A lysine on an N-terminal strand, its charge set beside a broad helical face, marked the site studied here on the NadR/Ttd14 AAA domain-containing protein from Acytosteliaceae. The binder was a nanobody, numbered sequentially rather than by an antibody scheme. All structures and binding effects described here were computed, not observed.

Target sequence: MINNKKETILKICFIGGESVFKTTVSKRLATHFNTSYVEEYARIYFKDRDFNLNPFVNNDFINVCKGQLELEQQLMVDNHTQNLLMCDTCPLATLVWSDTLIGSHDPLVEQYIDYSYYHLYLLLDCNGVKWVDDGELRLIEDSNERIDFQARLEQQLKKRSIPYHIVKGDLEQREKTSINIINELISKTRLNNQ

Starting nanobody: EVQLVESGGGQVETGGSLRLSCQASGSVDGIIPIAWFRQRPGKEREFVATILWKSSVTTYGSSVKGRFTISRDNAKSTVYLQMNSLKPEDTAVYYCYAEQRWESSWGQGTQVTVSS

Co-folded model of the target and the binder:
Amino acid sequence: MINNKKETILKICFIGGESVFKTTVSKRLATHFNTSYVEEYARIYFKDRDFNLNPFVNNDFINVCKGQLELEQQLMVDNHTQNLLMCDTCPLATLVWSDTLIGSHDPLVEQYIDYSYYHLYLLLDCNGVKWVDDGELRLIEDSNERIDFQARLEQQLKKRSIPYHIVKGDLEQREKTSINIINELISKTRLNNQ
Amino acid sequence: EVQLVESGGGQVETGGSLRLSCQASGSVDGIIPIAWFRQRPGKEREFVATILWKSSVTTYGSSVKGRFTISRDNAKSTVYLQMNSLKPEDTAVYYCYAEQRWESSWGQGTQVTVSS
């Protein structure tokens, strides 16, 4: 008998704009559930990029979608990954970033969007979270643009009939809420498999 | 449910090539990735390669990258593993694997033997 995982690995997609604790929450939940998180590939792809000399083009977002999926697949087979995978963003969010940053997206990005792939979508709400210009890579420069970005993201989720939960509050509340939602998913999935 | 049938295994000399096929049937519309795993004698199963059904994004294990290529025939619901520059260490039973949202499926395996 092949030694493999008895249960499908549940993929948890954390989405939202900048400065909403998305990366921190996904990392902390990976630790909490003793599993891996998939980092946002855009941070790798755009590292050291001078956007004044090399502005965004359509091909950047195609490459980011592709790289994000490559990272996910690598982590899916990593020995540390067990039962769950915490995904910091997804290609649907990359589509919305393209629309936000250059006004459109190449239709080819749709090829990388398979929203049935993720078992749970957790949208980290920008409302009530202070936007901070701290010198790290930030692609949106004010709080009104964060609200607009989130609205575009919710529009895409609703257009595609993707169920999602909005996660609100401070960091600790977001962690607790996310843990509770994920525990409910695990309970439903494991009971149905019995 | 998805059924997976591997074929193309056999015996080949070091440096040779083989192409494995995995034909998927049944409820194929829900497939998210198809992957190849292998189990070498006395070893645990290890990842070889994966291809995402919709995007065709591929990922390879470090021991096979550059030598093996996974590909898909859209019309035939078939995934291929082209294995080039074969080594004795590639001797294993190769398994096709498919994952759908809530479940996964394994093929029966096909033996690959690479002789010195």
């Amino acid at each position: 008998m092949i030694n493999n995982k008895k249960e499908t690995i549940l993929k948890i997609c954390f989405i939202g704009g900048e400065s909403v604790f998305k990366t921190t929450v996904s990392k902390r939940l990976a630790t909490h559930f003793n599993t891996s998180y998939v980092e946002e590939y855009a941070r790798i792809y755009f590292k050291d990029r001078d956007f004044n000399l090399n502005p965004f083009v359509n091909n950047d977002f195609i490459n980011v979608c592709k790289g994000q999926l490559e990272l996910e697949q690598q982590l899916m087979v990593d020995n540390h990954t067990q039962n769950l995978l915490m995904c910091d963003t997804c290609p649907l969010a990359t589509l919305v970033w393209s629309d936000t940053l250059i006004g459109s997206h190449d239709p080819l990005v749709e090829q990388y969007i398979d929203y049935s792939y993720y078992h749970l979508y957790l949208l980290l709400d920008c409302n009530g979270v202070k936007w901070v210009d701290d010198g790290e890579l930030r692609l949106i420069e004010d709080s009104n643009e964060r609200i607009d970005f989130q609205a575009r993201l919710e529009q895409q989720l609703k257009k595609r009939s993707i169920p999602y939960h909005i996660v609100k509050g401070d960091l600790e509340q977001r962690e607790k809420t996310s843990i509770n939602i994920i525990n409910e998913l695990i309970s439903k999935t494991r009971l149905n498999n019995q | 449910e998805v059924q997976l049938v591997e074929s193309g295994g056999g015996q080949v000399e070091t440096g040779g090539s083989l192409r494995l096929s995995c034909q998927a049937s049944g409820s194929v519309d829900g497939i998210i990735p198809i992957a190849w795993f292998r189990q070498r004698p006395g070893k645990e199963r290890e990842f070889v390669a994966t291809i995402l059904w919709k995007s065709s994004v591929t990922t390879y294990g470090s021991s096979v990258k550059g030598r093996f290529t996974i590909s898909r025939d859209n019309a035939k619901s078939t995934v291929y593993l082209q294995m080039n520059s074969l080594k004795p260490e590639d001797t294993a039973v190769y398994y096709c694997y498919a994952e759908q949202r809530w479940e996964s499926s394994w093929g029966q395996g096909t033996q690959v033997t690479v002789s010195s």

At the outset, the binder's CDR2 lay against target L69, Q73 and Y112. In CDR3, E99 paired with the lysine, target K11, while R101 and W102 flanked target H119. Each step edited the best design so far, called the reference.

The first step changed D to S at position 29 and P to N at position 33. Scoring placed the variant above the reference in predicted binding, and both edits were kept. Neither CDR1 position held a steady target contact before or after, so contacts did not explain the gain.

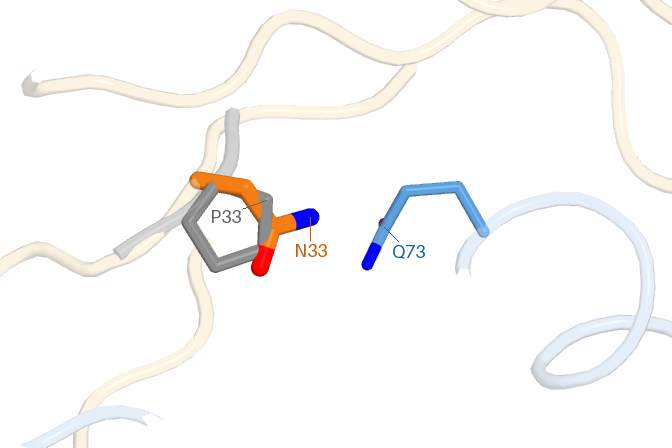
P to N at position 33 near target Q73, with the old side chain gray, the new one orange and target residues blue. Dashes in these pictures mark polar contacts in a single prediction; some don't hold up in repeat predictions, and the text doesn't count them.

The second step, K to V at position 54 and S to L at position 55, gave a large predicted loss of affinity. In CDR2, K54 had hydrogen-bonded to the backbone of target I113, which a valine side chain cannot do. Both new residues met target Y115, but the binder shifted and lost its salt bridge to K11. The added hydrophobic contact apparently did not compensate.

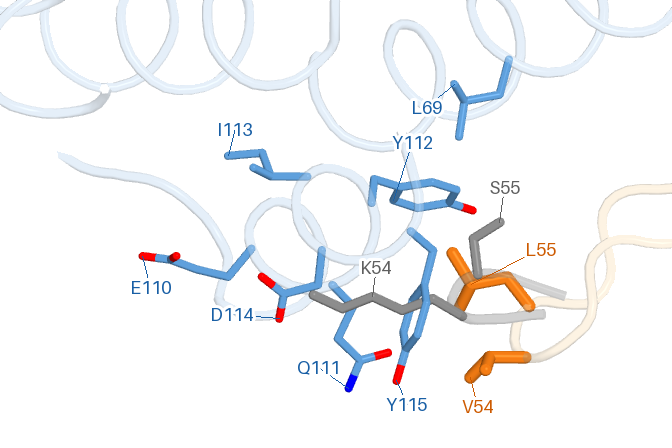
The edits at positions 54 and 55, with target Q111, Y112, I113 and Y115.

With T to Q at position 50, Q to S at position 100 and S to D at position 104, the binder ended up binding far worse in the prediction. No reliable pose emerged. T50 had rested against target Q73, whereas the two CDR3 residues had only grazed T8 and K6, but the cause could not be assigned.

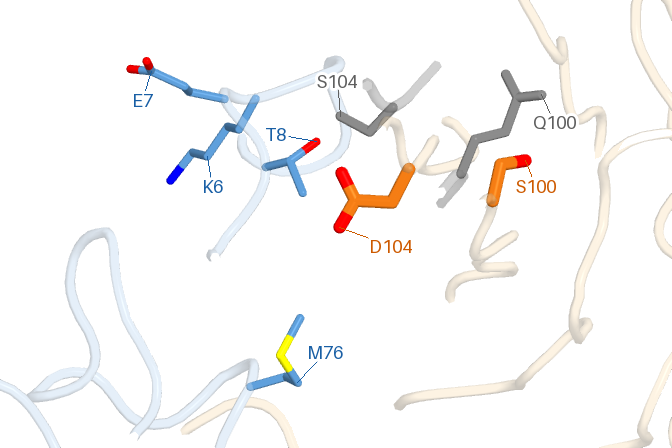
The edits at positions 100 and 104, with target K6, E7 and T8.

Introducing N to L at position 33, S to D at position 55 and V to E at position 57 was predicted to lower binding sharply. The complex could not be modelled with confidence. Binder S55 had touched target Y112, and V57 had nestled among K66, L69, E70 and Y112. Acids may have been ill suited to this partly hydrophobic patch, which already carried a negative charge.

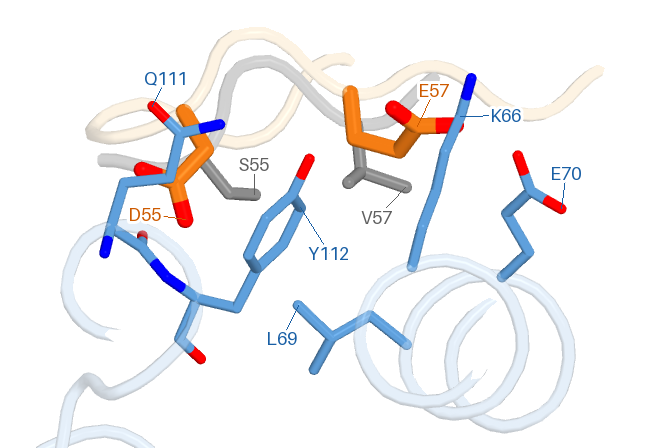
The edits at positions 55 and 57, laid onto the earlier pose, with target L69, E70 and Y112.

The next step, L to G at position 52, T to Y at position 59 and E to S at position 99, greatly decreased predicted affinity. It removed the side chain covering target L69 and Q73, put a bulky ring where threonine had met Q73 and Q74, and took away the charge partner of K11. Any of these could explain why no dependable pose remained.

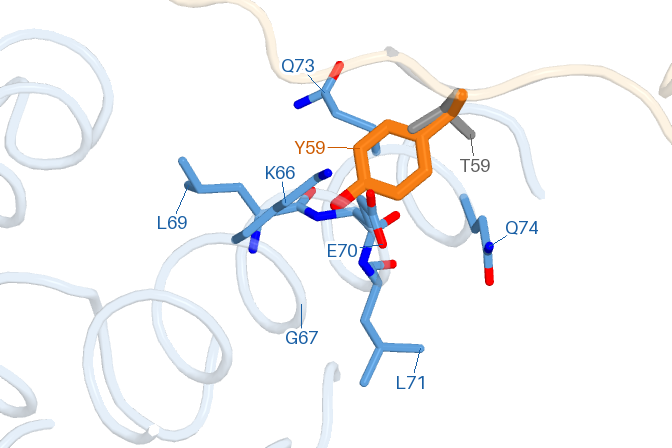
T to Y at position 59, laid onto the earlier pose, with target E70, Q73 and Q74.

Scoring of E to L at position 99 with S to W at position 104 placed the variant far below the reference in predicted binding. Again the pose was undetermined. Leucine could not pair with target K11, and tryptophan may have crowded a spot where serine had just brushed K6.

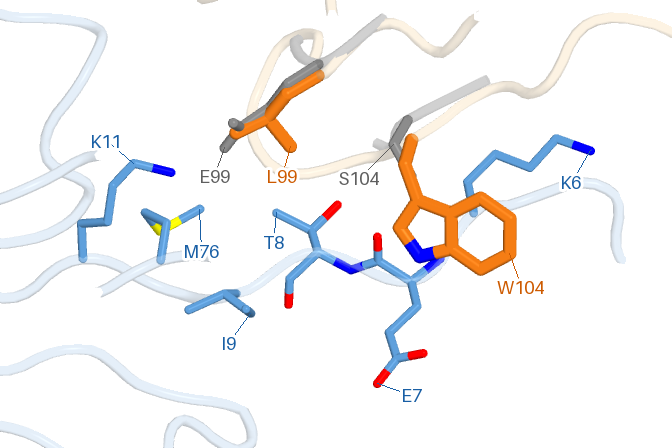
The edits at positions 99 and 104, laid onto the earlier pose, with target K6, T8 and K11.

The variant with N to D at position 33 and T to G at position 50 had about the same predicted affinity as the reference, which was retained. In a shifted pose, D33 and the backbone of G50 both reached target Y115. Binder L52 left target L69 and Q73, while framework F37 found M76 and V77, in what seemed an even trade.

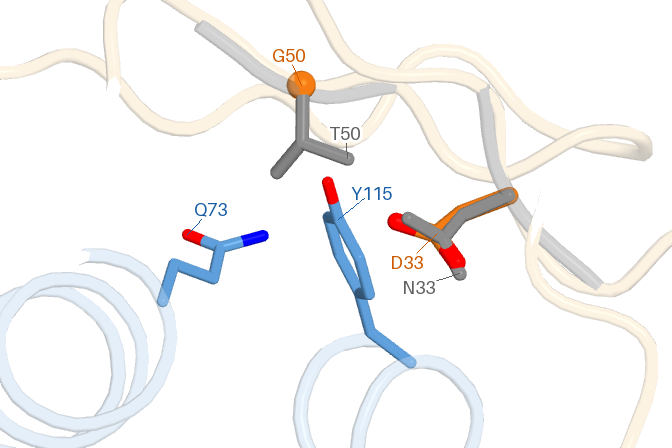
The edits at positions 33 and 50, with the old binder laid onto the new pose beside target Q73 and Y115.

As for Y to K at position 97 and R to Q at position 101, the binder was predicted to bind about as well as before, and neither edit was kept. K97 only skimmed target E7. Q101 preserved arginine's hydrogen bonds to target Y118 and H119 and added one to the S116 backbone, suggesting that hydrogen bonding mattered more here than charge. The salt bridge to target K11 lapsed without evident net cost.

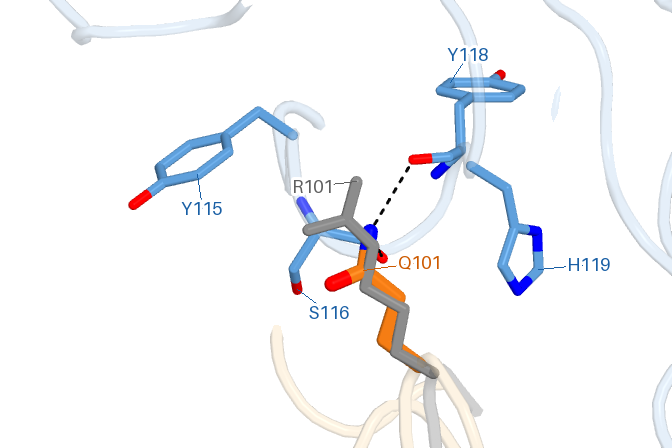
R to Q at position 101, with target S116, Y118 and H119.

Introducing T to R at position 58, E to Y at position 99 and W to M at position 102 lowered modelled binding greatly. The pose moved, and R58 scarcely reached the target. Y99 lay against target K11 and hydrogen-bonded to the I9 backbone, but offered no opposite charge. M102 abandoned target H119 and L185 for T189 and N192, probably a poor exchange for tryptophan's broad contact.

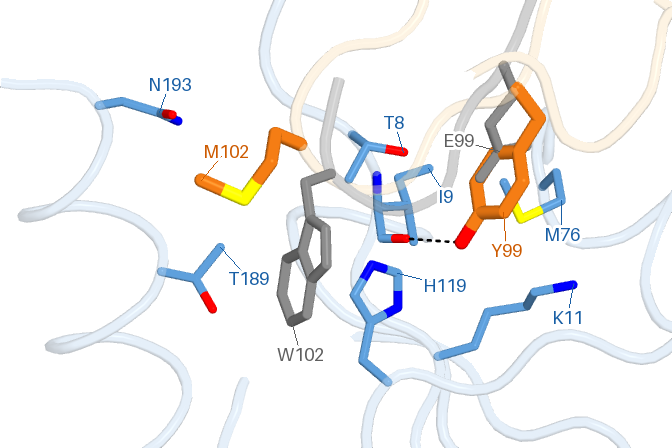
The edits at positions 99 and 102, with target K11, H119 and T189.

Changing V to W at position 57, Q to M at position 100 and S to D at position 104 strongly decreased computed affinity. W57 extended to target C65 and L108, D104 hydrogen-bonded to T8, and M100 remained peripheral. Yet the binder was displaced, pulling L52 off target L69 and Q73. The larger ring may have fitted only at its neighbors' expense.

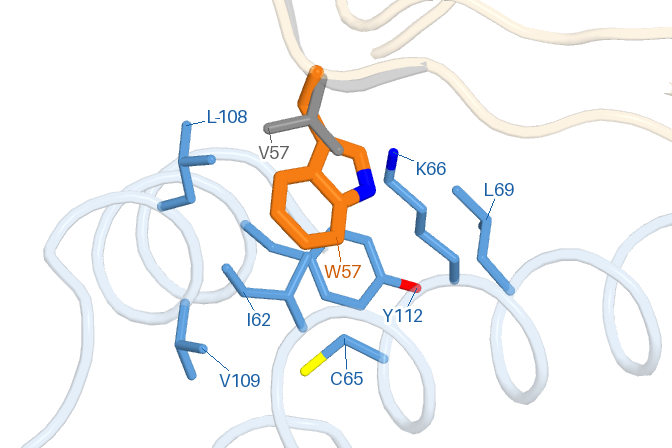
V to W at position 57, with the old binder laid onto the new pose beside target C65, L69, L108 and Y112.

Scoring of Q to L at position 100, E to S at position 103 and S to G at position 104 placed the variant above the reference in predicted binding, and all three edits were carried forward. Binder residue 103 traded contact with target K5 for a hydrogen bond from its own backbone to T8. L100 and G104 made no steady contacts. Smaller residues may have let CDR3 settle against the target.

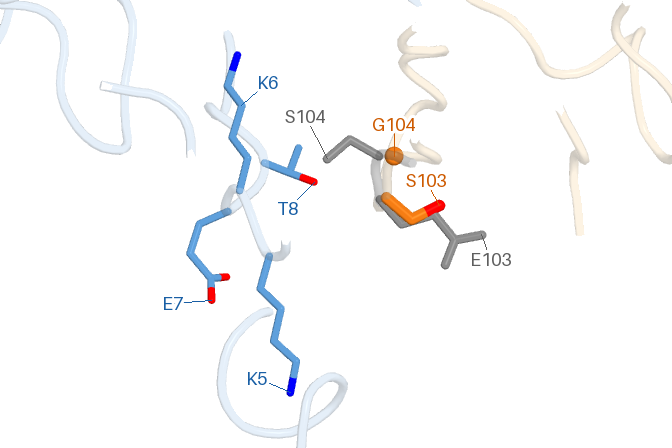
The edits at positions 103 and 104, with target K5, K6 and T8.

The variant with I to V at position 34 and E to D at position 99 showed a predicted affinity gain and became the reference. V34, like isoleucine, stayed clear of the target, while D99 kept the salt bridge to K11 with a shorter side chain. The binder repositioned, perhaps in response, so that N33 hydrogen-bonded to target Q73 and F37 covered M76 and V77.

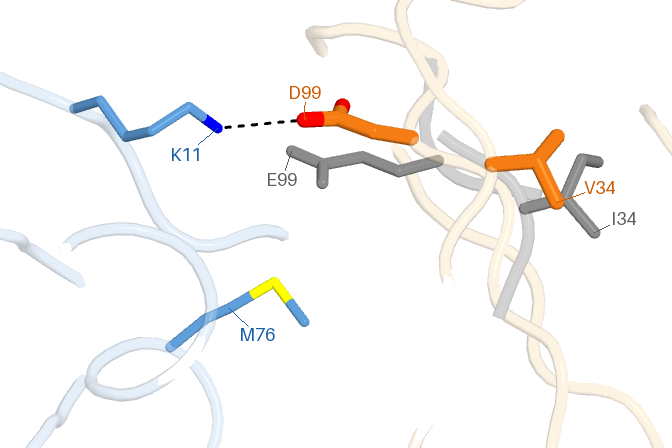
The edits at positions 34 and 99, with target K11 and M76.

With R to L at position 101 and W to F at position 102, predicted binding ended up far worse. L101 kept its backbone bond to target H119, but its side chain could not hydrogen-bond to S116 or Y118. F102 still touched H119 and gained a backbone bond to T8, yet no longer reached L10 or L185. Aromatic character alone seemed insufficient.

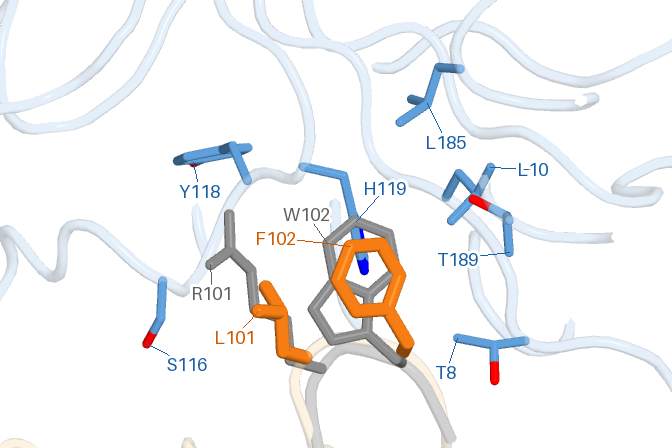
The edits at positions 101 and 102, with target L10, S116, Y118, H119 and L185.

Introducing I to F at position 32, L to V at position 52 and R to V at position 101 was expected to weaken binding severely. No convincing pose was found. Binder I32 had fitted against target S116 and Y117, and L52 against L69 and Y112. Resizing both may have spoiled the fit, and V101, like leucine, lacked a hydrogen-bonding side chain.

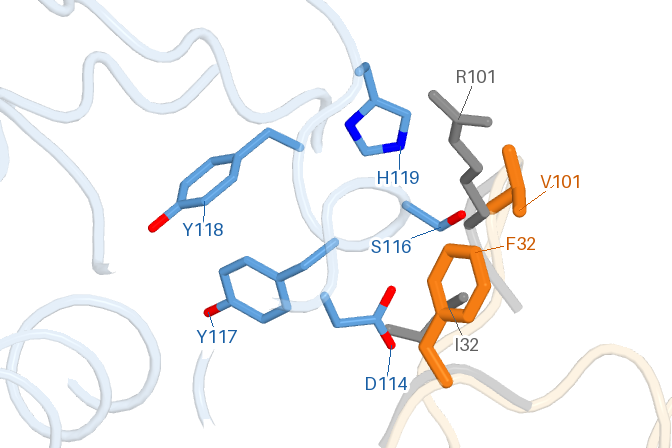
The edits at positions 32 and 101, laid onto the earlier pose, with target S116, Y117 and Y118.

The pair A to S at position 35 and S to Q at position 55 decreased predicted affinity. Residue 35 lost a faint contact with target Q73. Q55 gave up serine's hydrogen bond to the target Q111 backbone and lay against L69 and Y112 instead, while the shifted binder lost F37's hold on M76 and V77. A short polar side chain probably suited position 55 better.

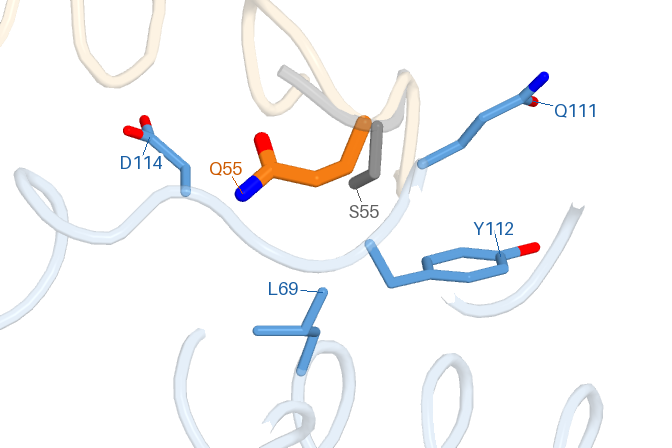
S to Q at position 55, with the old binder laid onto the new pose beside target L69, Q111 and Y112.

Scoring of T to N at position 50 and W to R at position 102 placed the variant below the reference in predicted binding. N50 kept target Q73 but lost L69, possibly for want of threonine's methyl group. R102 touched only target N192, leaving the largely hydrophobic patch of L10, H119 and L185.

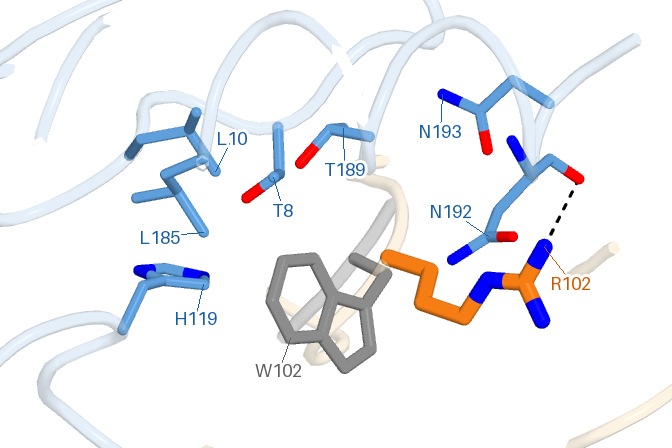
W to R at position 102, with target L10, H119, L185 and N192.

The variant with N to F at position 33, K to R at position 54 and G to S at position 104 matched the reference in predicted affinity and was not adopted. F33 exchanged a hydrogen bond for packing against target Q73, M76 and Y117. R54 formed a salt bridge with target D114, and S104 remained marginal. Losses elsewhere, including binder T58's backbone bond to target Y112, may have offset these gains.

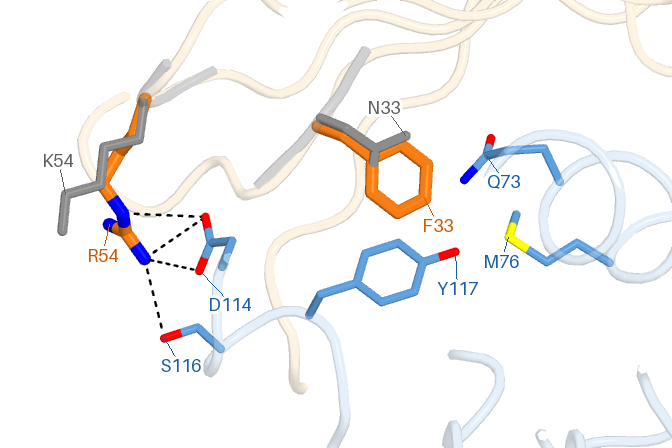
The edits at positions 33 and 54, with target Q73, M76, D114 and Y117.

The best design overall therefore carried S29, N33, V34, D99, L100, S103 and G104. Its predicted binding was far better than the start's, and its interface was modelled with confidence.

Final nanobody: EVQLVESGGGQVETGGSLRLSCQASGSVSGIINVAWFRQRPGKEREFVATILWKSSVTTYGSSVKGRFTISRDNAKSTVYLQMNSLKPEDTAVYYCYADLRWSGSWGQGTQVTVSS

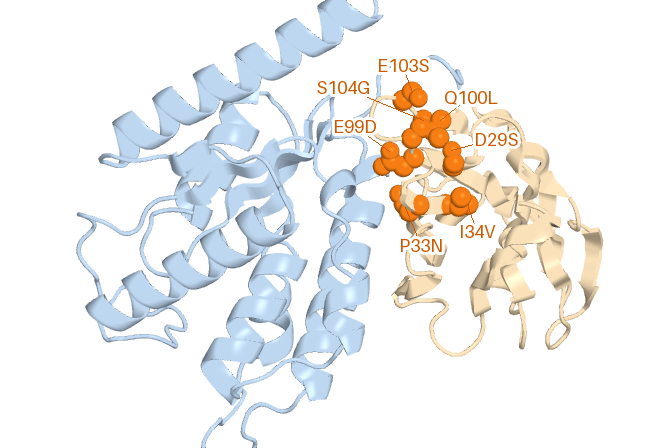
The final complex, with the target pale blue, the binder pale orange and side chains that differ from the start as orange spheres.

No edit was tested alone, so the preferences of single positions remained inferences. In CDR3, the predictions favored an acid at binder position 99 facing target K11, arginine or glutamine at 101 to hydrogen-bond with the S116 and Y118 backbone, and tryptophan at 102 across L10, H119 and L185. In CDR2, they favored L52 and V57 against the helical surface around target L69 and Y112, with serine at 55 bonding to Q111. Framework F37, F47 and W106 covered the target helix from E70 to V77, and K65 paired with target E70. The combinations to avoid were those that removed the acid at 99, made 101 hydrophobic, replaced W102, or put acidic or bulkier side chains at 55 and 57.